Engineer: The target is a DUF1007 family protein from Vibrio: MKRYGLLLLMFWVCLPVQAHPHSWISMKTKIVGSDGYITKLSMAWQMDPMTSAYALDGEDVSPAKIKKTLDALAYEAVSNMYQQHYLTQMLVGNKSIDFVKTSKGHYRLDGAKLTLMFDLTLQHPIPLSSSDIRLQVYEPTYYVDMEWQKASDVSLSEQLAKQCKTTLVQPHPTAKQISYAASIPIDVTGDPDLGNLFAQTIKLDCH

The starting minibinder is: DEDKKREEAEEKFEEVKKKFTEIIEEHKNKPLSEEEKEELKKDIEEFKKYKPYLFFIKLIQFKFLKKIVEKLIKK

The two are predicted to dock like this:
């Protein structure tokens, strides 16, 4: 009893300060279009188990209430992302495309992981004839790592798939940049441009 | 009006983040006073009204700090 109590204290004392990133989102994204235009992004953001547990902490997850709870949490999450441009940049050359403001979303709970699902409608649909169409989804302070795990996590709607192909481009942060991110404690907000250094890019080529 | 509530929630979050971070650092090796415990419990309870208006990353940061503070309160 006394020996095991001492070991437990050592584990508490020896826990390292976590470094950036502190949360992980695995993304799936469908790029939607029709009639020669890109019109919408369908997002599915799956949170790691710890982040999911914190999102549900203090919420009523009883069977009778879980649907209402998840619906309320999804509405709040999407509503509060407008000011952050939904963490999403849809680019044509140097021009960033804005999204129609939305609060509509859905949480799915798959075991210990929450997945936030929502759609972003482009305010200005992008013609498929456009050059240099790119998509980035990242959290600017790099508190959260947001990643498409594989190229097939990005898909195209049926009409777009006939005319377009996607390429998933990995970021190339330097060893110094990686070390800098790792040095930021969990209770400190990182620089607002840090997340761009680690962001993947989806290039869309249409003809 | 919704934008005002989001602004208020962000200000409250930064206030609470600073306060909880300082308390955690100051009490690594000493217990909270009973007055400090009651103040922190009040802060946690008061923060609940701001939760619907916070960007979800900030809400996650708050819940992490809250868990640490709650452990200090139990001691």
């Amino acid at each position: 009893m006394k020996r095991y109590g001492l070991l437990l204290l050592m584990f508490w004392v020896c826990l390292p300060v976590q470094a950036h990133p502190h949360s992980w989102i695995s993304m799936k994204t469908k790029i939607v279009g029709s009639d020669g235009y890109i019109t919408k992004l369908s997002m599915a953001w799956q949170m790691d188990p710890m982040t999911s547990a914190y999102a549900l902490d203090g919420e009523d997850v009883s069977p009778a209430k879980i649907k209402k709870t998840l619906d309320a949490l999804a509405y709040e999450a999407v509503s509060n992302m407008y000011q952050q441009h939904y963490l999403t940049q849809m680019l044509v050359g140097n021009k960033s495309i804005d999204f129609v403001k939305t609060s509509k979303g859905h949480y799915r709970l798959d075991g210990a992981k929450l997945t936030l699902m929502f759609d972003l409608t482009l305010q200005h649909p992008i013609p498929l004839s456009s050059s240099d169409i790119r998509l980035q989804v990242y959290e600017p302070t790099y508190y959260v790592d947001m990643e498409w795990q594989k190229a097939s996590d990005v898909s195209l709607s049926e009409q777009l798939a006939k005319q377009c192909k996607t390429t998933l481009v990995q970021p190339h942060p330097t060893a110094k940049q990686i070390s800098y991110a790792a040095s930021i404690p969990i209770d400190v907000t990182g620089d607002p441009d840090l997340g761009n250094l680690f962001a993947q890019t989806i290039k869309l080529d249409c003809h | 009006d919704e934008d005002k509530k989001r602004e208020e929630a962000e200000e409250k979050f930064e206030e609470v983040k600073k306060k909880f971070t300082e308390i955690i650092e100051e009490h690594k090796n000493k217990p909270l006073s009973e007055e400090e415990k009651e103040e922190l419990k009040k802060d946690i309870e008061e923060f609940k009204k701001y939760k619907p208006y916070l960007f979800f990353i900030k809400l996650i940061q708050f819940k992490f700090l809250k868990k640490i503070v709650e452990k200090l309160i139990k001691k």

Analyst: All structures and binding outcomes here are computed predictions, not measurements.

Engineer: What do the binder mutations Arg6Pro, Leu54Tyr and Phe56Trp do?

Analyst: The design is predicted to bind worse, and the model cannot place it reliably. In the parent, Arg6 in helix 1 and the loop backbone at Leu54 hydrogen-bond to target Asn80, while Phe56 in helix 3 nestles among target Ile25, Met47, Met81 and Leu87. Proline may disturb the helix, or tryptophan may crowd that hydrophobic patch. The starting design remains the parent.

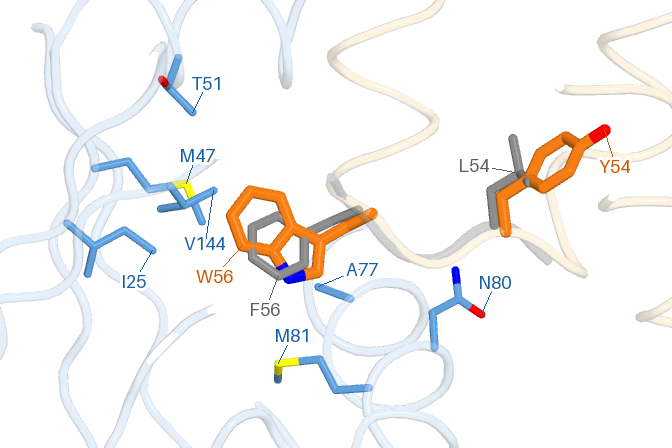
Phe56Trp and Leu54Tyr, with old side chains gray, new ones orange, and target residues including Ile25, Asn80 and Met81 blue. Only one of the repeated predictions is pictured each time, with dashes for its possible hydrogen bonds; the description keeps to bonds found in a majority of the models.

Engineer: How about Phe55Ile, Phe56Tyr and Lys71Glu?

Analyst: Binding is far less likely, by the model, and no dependable arrangement emerges. The parent's loop residue Phe55 lies against target Met81, Gln84 and Leu87, while its Lys71 has no lasting contact. Burying a hydroxyl at binder position 56 could be costly, though that is not isolated.

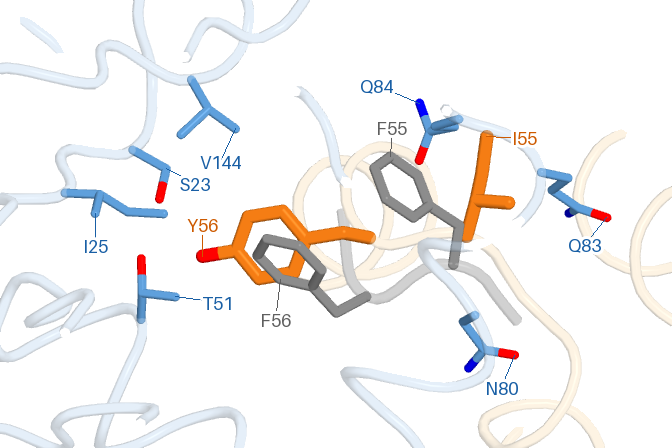
Phe56Tyr and Phe55Ile with target Ile25, Asn80 and Gln84.

Engineer: And Phe64Asp, Lys66Tyr and Lys67Thr, in helix 3?

Analyst: Predicted affinity is about the same, so the parent stays. The binder shifts, and its Asp64 trades contact with target Tyr54 for hydrogen bonds to target His22 and Tyr143. The lysines' salt bridges to target Asp57 disappear, while binder Tyr66 meets target Tyr54. Gains and losses may cancel.

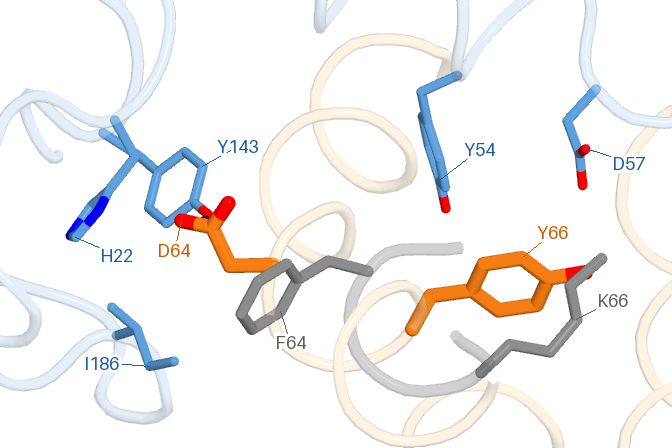
Phe64Asp and Lys66Tyr with target His22, Tyr54, Asp57 and Tyr143.

Engineer: What about Thr21Ser, Lys63Leu and Phe64His?

Analyst: The modelled interaction gets stronger, and this becomes the parent. Binder Ser21 in helix 1 hydrogen-bonds to target Asp187, which threonine only grazes. Binder Leu63 gives up lysine's hydrogen bonds to the target backbone but stays against target Tyr54. Binder His64 keeps target Tyr54 and Ile186 and adds Tyr143, so a polar ring may suit this partly polar site.

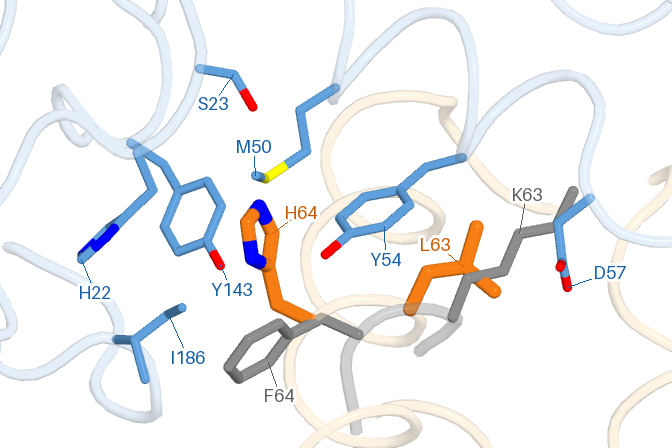
Phe64His and Lys63Leu with target Tyr54, Tyr143 and Ile186.

Engineer: What follows from Lys17Arg, Ile57Val and Gln61Phe?

Analyst: Predicted affinity is higher, and all three are carried forward. In helix 3, binder Phe61 extends glutamine's contact with target Tyr143 to the loop residues Asp187, Val188 and Thr189. The broad ring plausibly outweighs the losses: binder Arg17 drops a hydrogen bond to target Thr189, and the smaller Val57 no longer reaches target Tyr143.

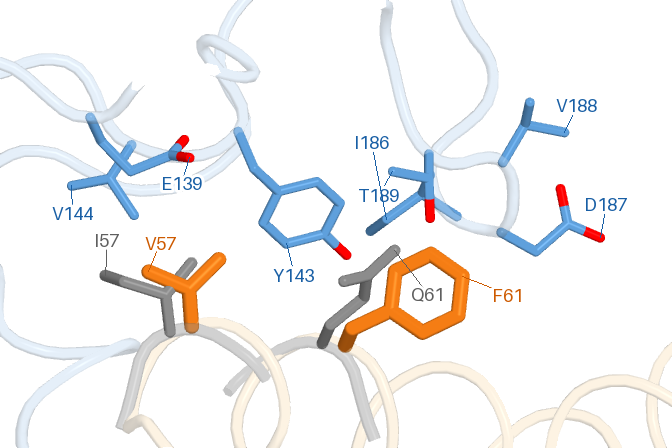
Gln61Phe and Ile57Val with target Tyr143, Asp187, Val188 and Thr189.

Engineer: And Glu2Asp with Arg6Asn, in helix 1?

Analyst: The pair is predicted to destabilize the complex and is dropped. Binder Asn6 still hydrogen-bonds to target Asn80 but loses arginine's contact with target Ser79, and binder Asp2 loses a faint touch on target Tyr75. Shorter reach may be the cost.

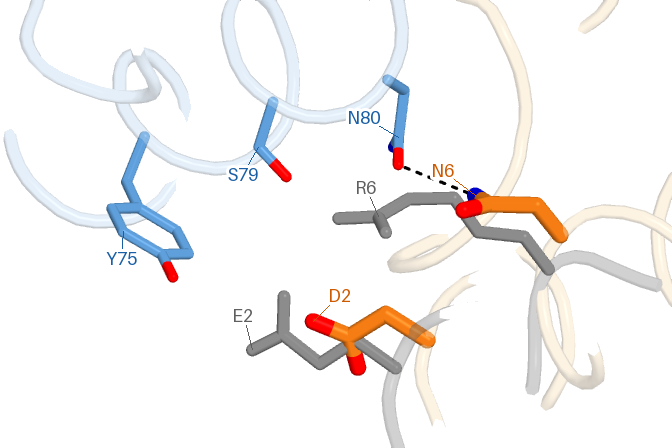
Arg6Asn and Glu2Asp with target Tyr75, Ser79 and Asn80.

Engineer: How do the loop mutations Pro52Ala, Leu54Lys and Phe55Tyr fare?

Analyst: This design is predicted to bind far worse, with no trustworthy placement. The parent's Pro52 rests on target Glu76, and its backbone at 52 and 54 hydrogen-bonds to target Asn80. Removing proline's rigidity might loosen this loop, but the other mutations could matter as much.

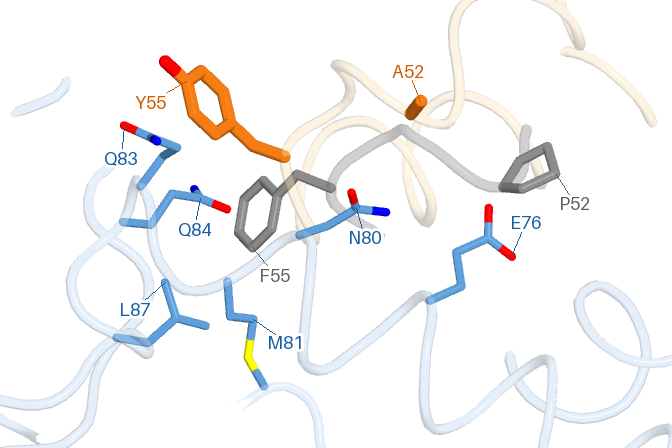
Phe55Tyr and Pro52Ala with target Glu76, Asn80, Met81 and Gln84.

Engineer: What of Ile60Arg and Lys66Asp?

Analyst: Predicted affinity is much lower, and the binder's position is uncertain. Arginine puts a long, charged side chain where isoleucine sits against target Thr51, while aspartate replaces a salt bridge to target Asp57 with possible repulsion. Either could be responsible.

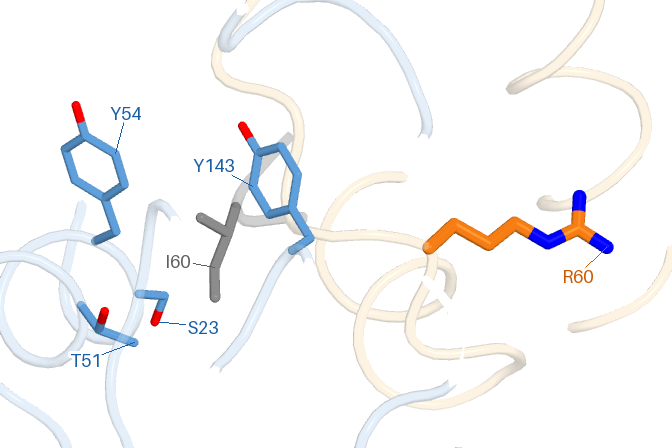
Ile60Arg, laid onto the parent's pose, with target Ser23, Thr51, Tyr54 and Tyr143.

Engineer: And Tyr53Asp, Leu54Phe and Phe61Ile?

Analyst: The modelled interaction gets much weaker. Binder Ile61 keeps target Tyr143 but loses Asp187 through Thr189, suggesting it cannot span the site as the ring does. The mutated loop residues keep their contacts with target Asn80, though binder Arg6 loses its hydrogen bond there.

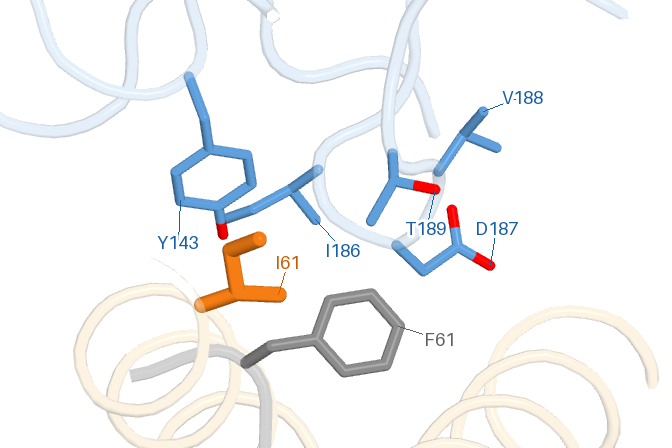
Phe61Ile with target Tyr143 and Ile186 through Thr189.

Engineer: What about Asp3Asn, Leu54Ile and Phe61Leu?

Analyst: By the model, this design is less likely to bind. Binder Leu61 reaches the same target residues as phenylalanine, and Ile54 keeps its backbone bond. In helix 1, Asn3 loses marginal contacts and Arg6 leaves target Ser79. A flat ring may fit better at 61, but the contacts do not settle it.

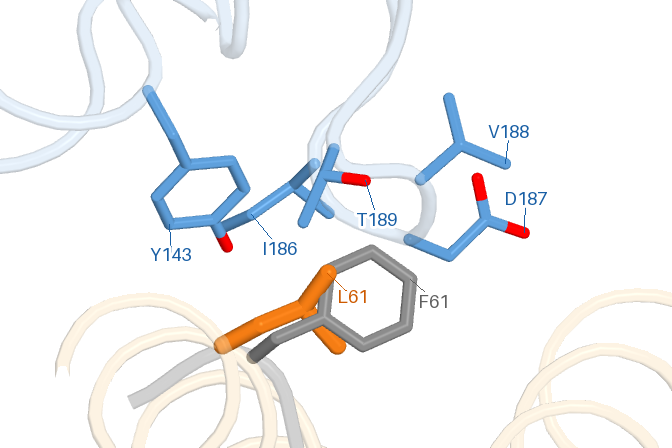
Phe61Leu with target Tyr143 and Ile186 through Thr189.

Engineer: How do Arg6Thr, Pro52Lys and His64Met compare?

Analyst: They are predicted to destabilize the complex greatly. Binder Thr6 loses arginine's hydrogen bond to target Asn80 and contact with Ser79, which may contribute. Binder Lys52 and Met64 preserve the old contacts, with methionine adding target His22, so contacts explain little at those positions.

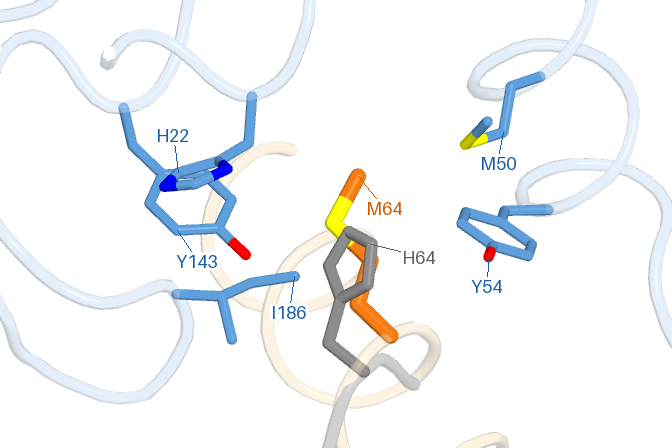
His64Met with target His22, Tyr54, Tyr143 and Ile186.

Engineer: And Phe55Ser with Lys58Asp?

Analyst: The design is predicted to bind better and becomes the parent. Binder Ser55 only brushes target Asn80 and Gln84, and position 58 has no persistent contact before or after. Yet binder Phe56 gains target Ala77, Val57 takes over target Leu87 from Phe56, and Ile60 gains target Val144. Removing the bulky loop ring may let helix 3 settle differently, although the charge reversal could also help.

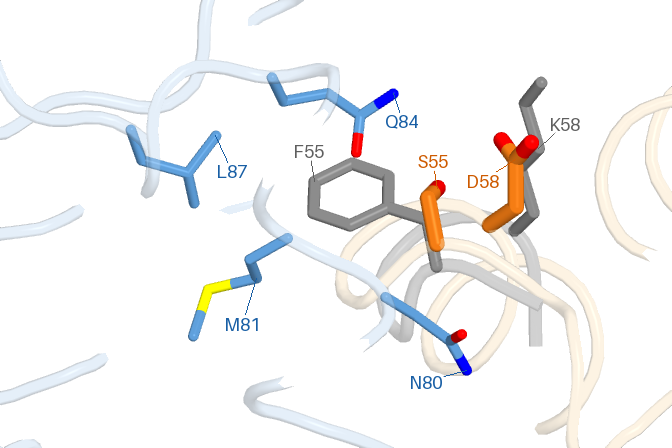
Phe55Ser and Lys58Asp with target Asn80, Met81, Gln84 and Leu87.

Engineer: What do Glu25Asp, Leu63Ala and Ile68Arg do?

Analyst: Predicted affinity is lower. Binder Ala63 loses target Ala55, and Arg68 only skims target Ile186, where isoleucine sits snugly. Reduced hydrophobic contact along helix 3 probably outweighs any relief from binder residue 25 no longer lying near the similarly charged target Asp187.

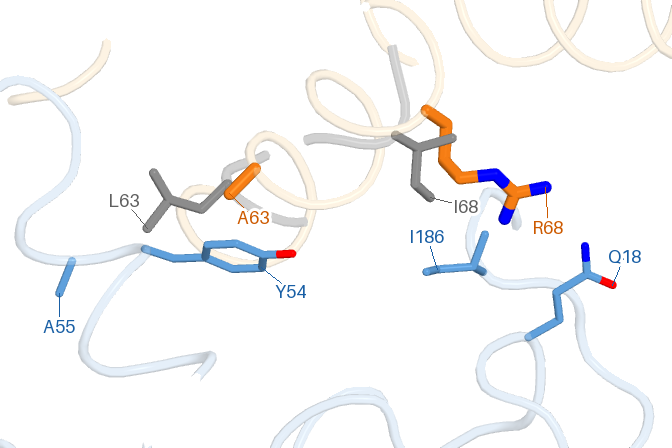
Ile68Arg and Leu63Ala with target Gln18, Tyr54, Ala55 and Ile186.

Engineer: How about Asp3Glu, Ile24Arg and Phe62Tyr?

Analyst: The modelled interaction is essentially unchanged, so the parent stays. Binder Glu3 gains a hydrogen bond to target Gln83, and Arg24 in helix 1 a salt bridge to target Asp187, while position 62 remains unengaged. Such polar bonds may barely repay the cost of displacing water.

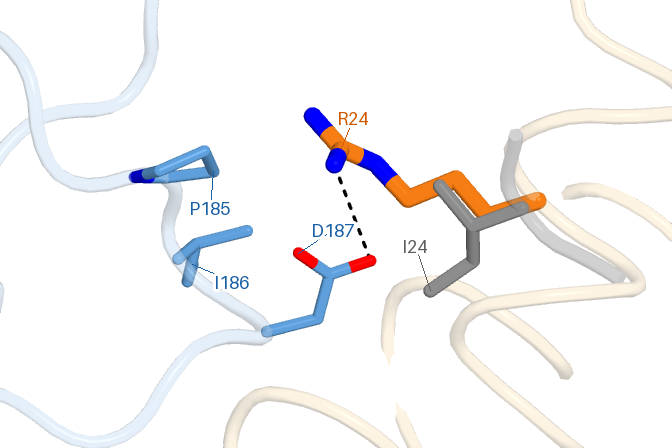
Ile24Arg with target Pro185, Ile186 and Asp187.

Engineer: And Ile24Arg with Ile23Val and Ile68Glu?

Analyst: Predicted binding stays level with the parent, which is retained. The salt bridge to target Asp187 appears again, and binder position 23 stays off the interface. Binder Glu68 still leans on target Ile186, perhaps through its methylene groups.

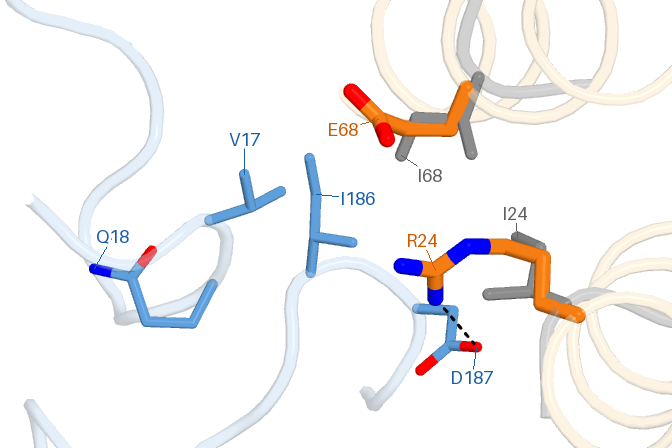
Ile68Glu and Ile24Arg with target Gln18, Ile186 and Asp187.

Engineer: What about Ser21Gln, Phe61Thr and Leu63Phe?

Analyst: The design is much less likely to bind, by the model. Binder Thr61 keeps only target Tyr143, Phe63 loses target Ala55, and Phe56 loses target Trp45 and Ala77. Binder Gln21 still hydrogen-bonds to target Asp187, through that residue's backbone. Losing the ring at 61 is again a plausible cause.

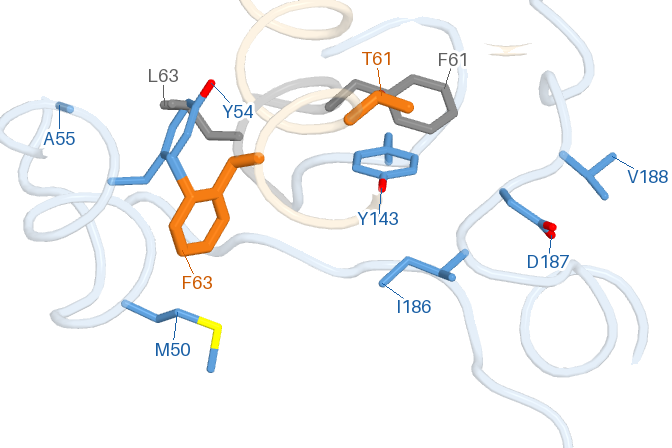
Phe61Thr and Leu63Phe with target Tyr54, Ala55, Tyr143 and Asp187.

Engineer: Which design is best overall?

Analyst: The one carrying Lys17Arg, Thr21Ser, Phe55Ser, Ile57Val, Lys58Asp, Gln61Phe, Lys63Leu and Phe64His, which is predicted to bind far better than the start.

Its sequence is: DEDKKREEAEEKFEEVRKKFSEIIEEHKNKPLSEEEKEELKKDIEEFKKYKPYLSFVDLIFFLHLKKIVEKLIKK

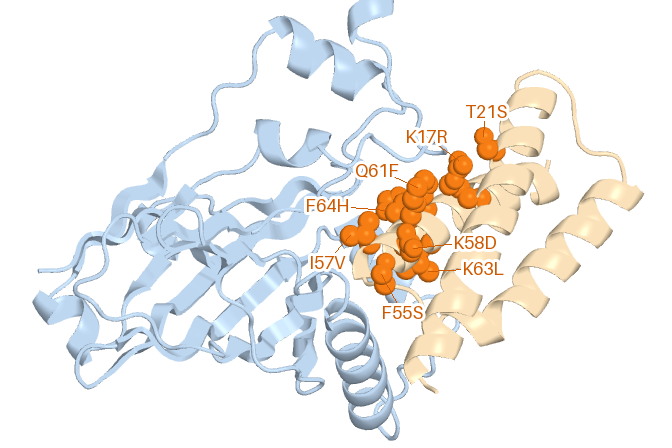
The final complex, with the target pale blue, the binder pale orange and side chains that differ from the start as orange spheres.

Engineer: What does this target want from a binder?

Analyst: Mutations always come in groups here, so individual preferences are inferences. The predictions favor a largely hydrophobic face on helix 3: Phe56 against target Ile25, Trp45, Ala77 and Met81, with aliphatic Val57 by target Leu87 and Ile60 by target Thr51. They favor phenylalanine at 61, spanning target Tyr143 and Asp187 through Thr189, leucine at 63 against target Tyr54 and Ala55, and histidine at 64, which in the best design hydrogen-bonds to target Thr51.

Around that face, they favor a small hydroxyl side chain at binder position 21 for target Asp187, and a small residue at binder position 55. Target Asn80 is held by the binder's long Arg6 and its loop backbone at Pro52 and Leu54.

The predictions disfavor designs that replace binder Arg6 or Pro52, enlarge Phe56, put arginine at 60, remove the ring at 61, or set an acid at 66 opposite target Asp57. Extra salt bridges or hydrogen bonds at the rim, as from binder positions 24 and 3, bring no clear predicted gain.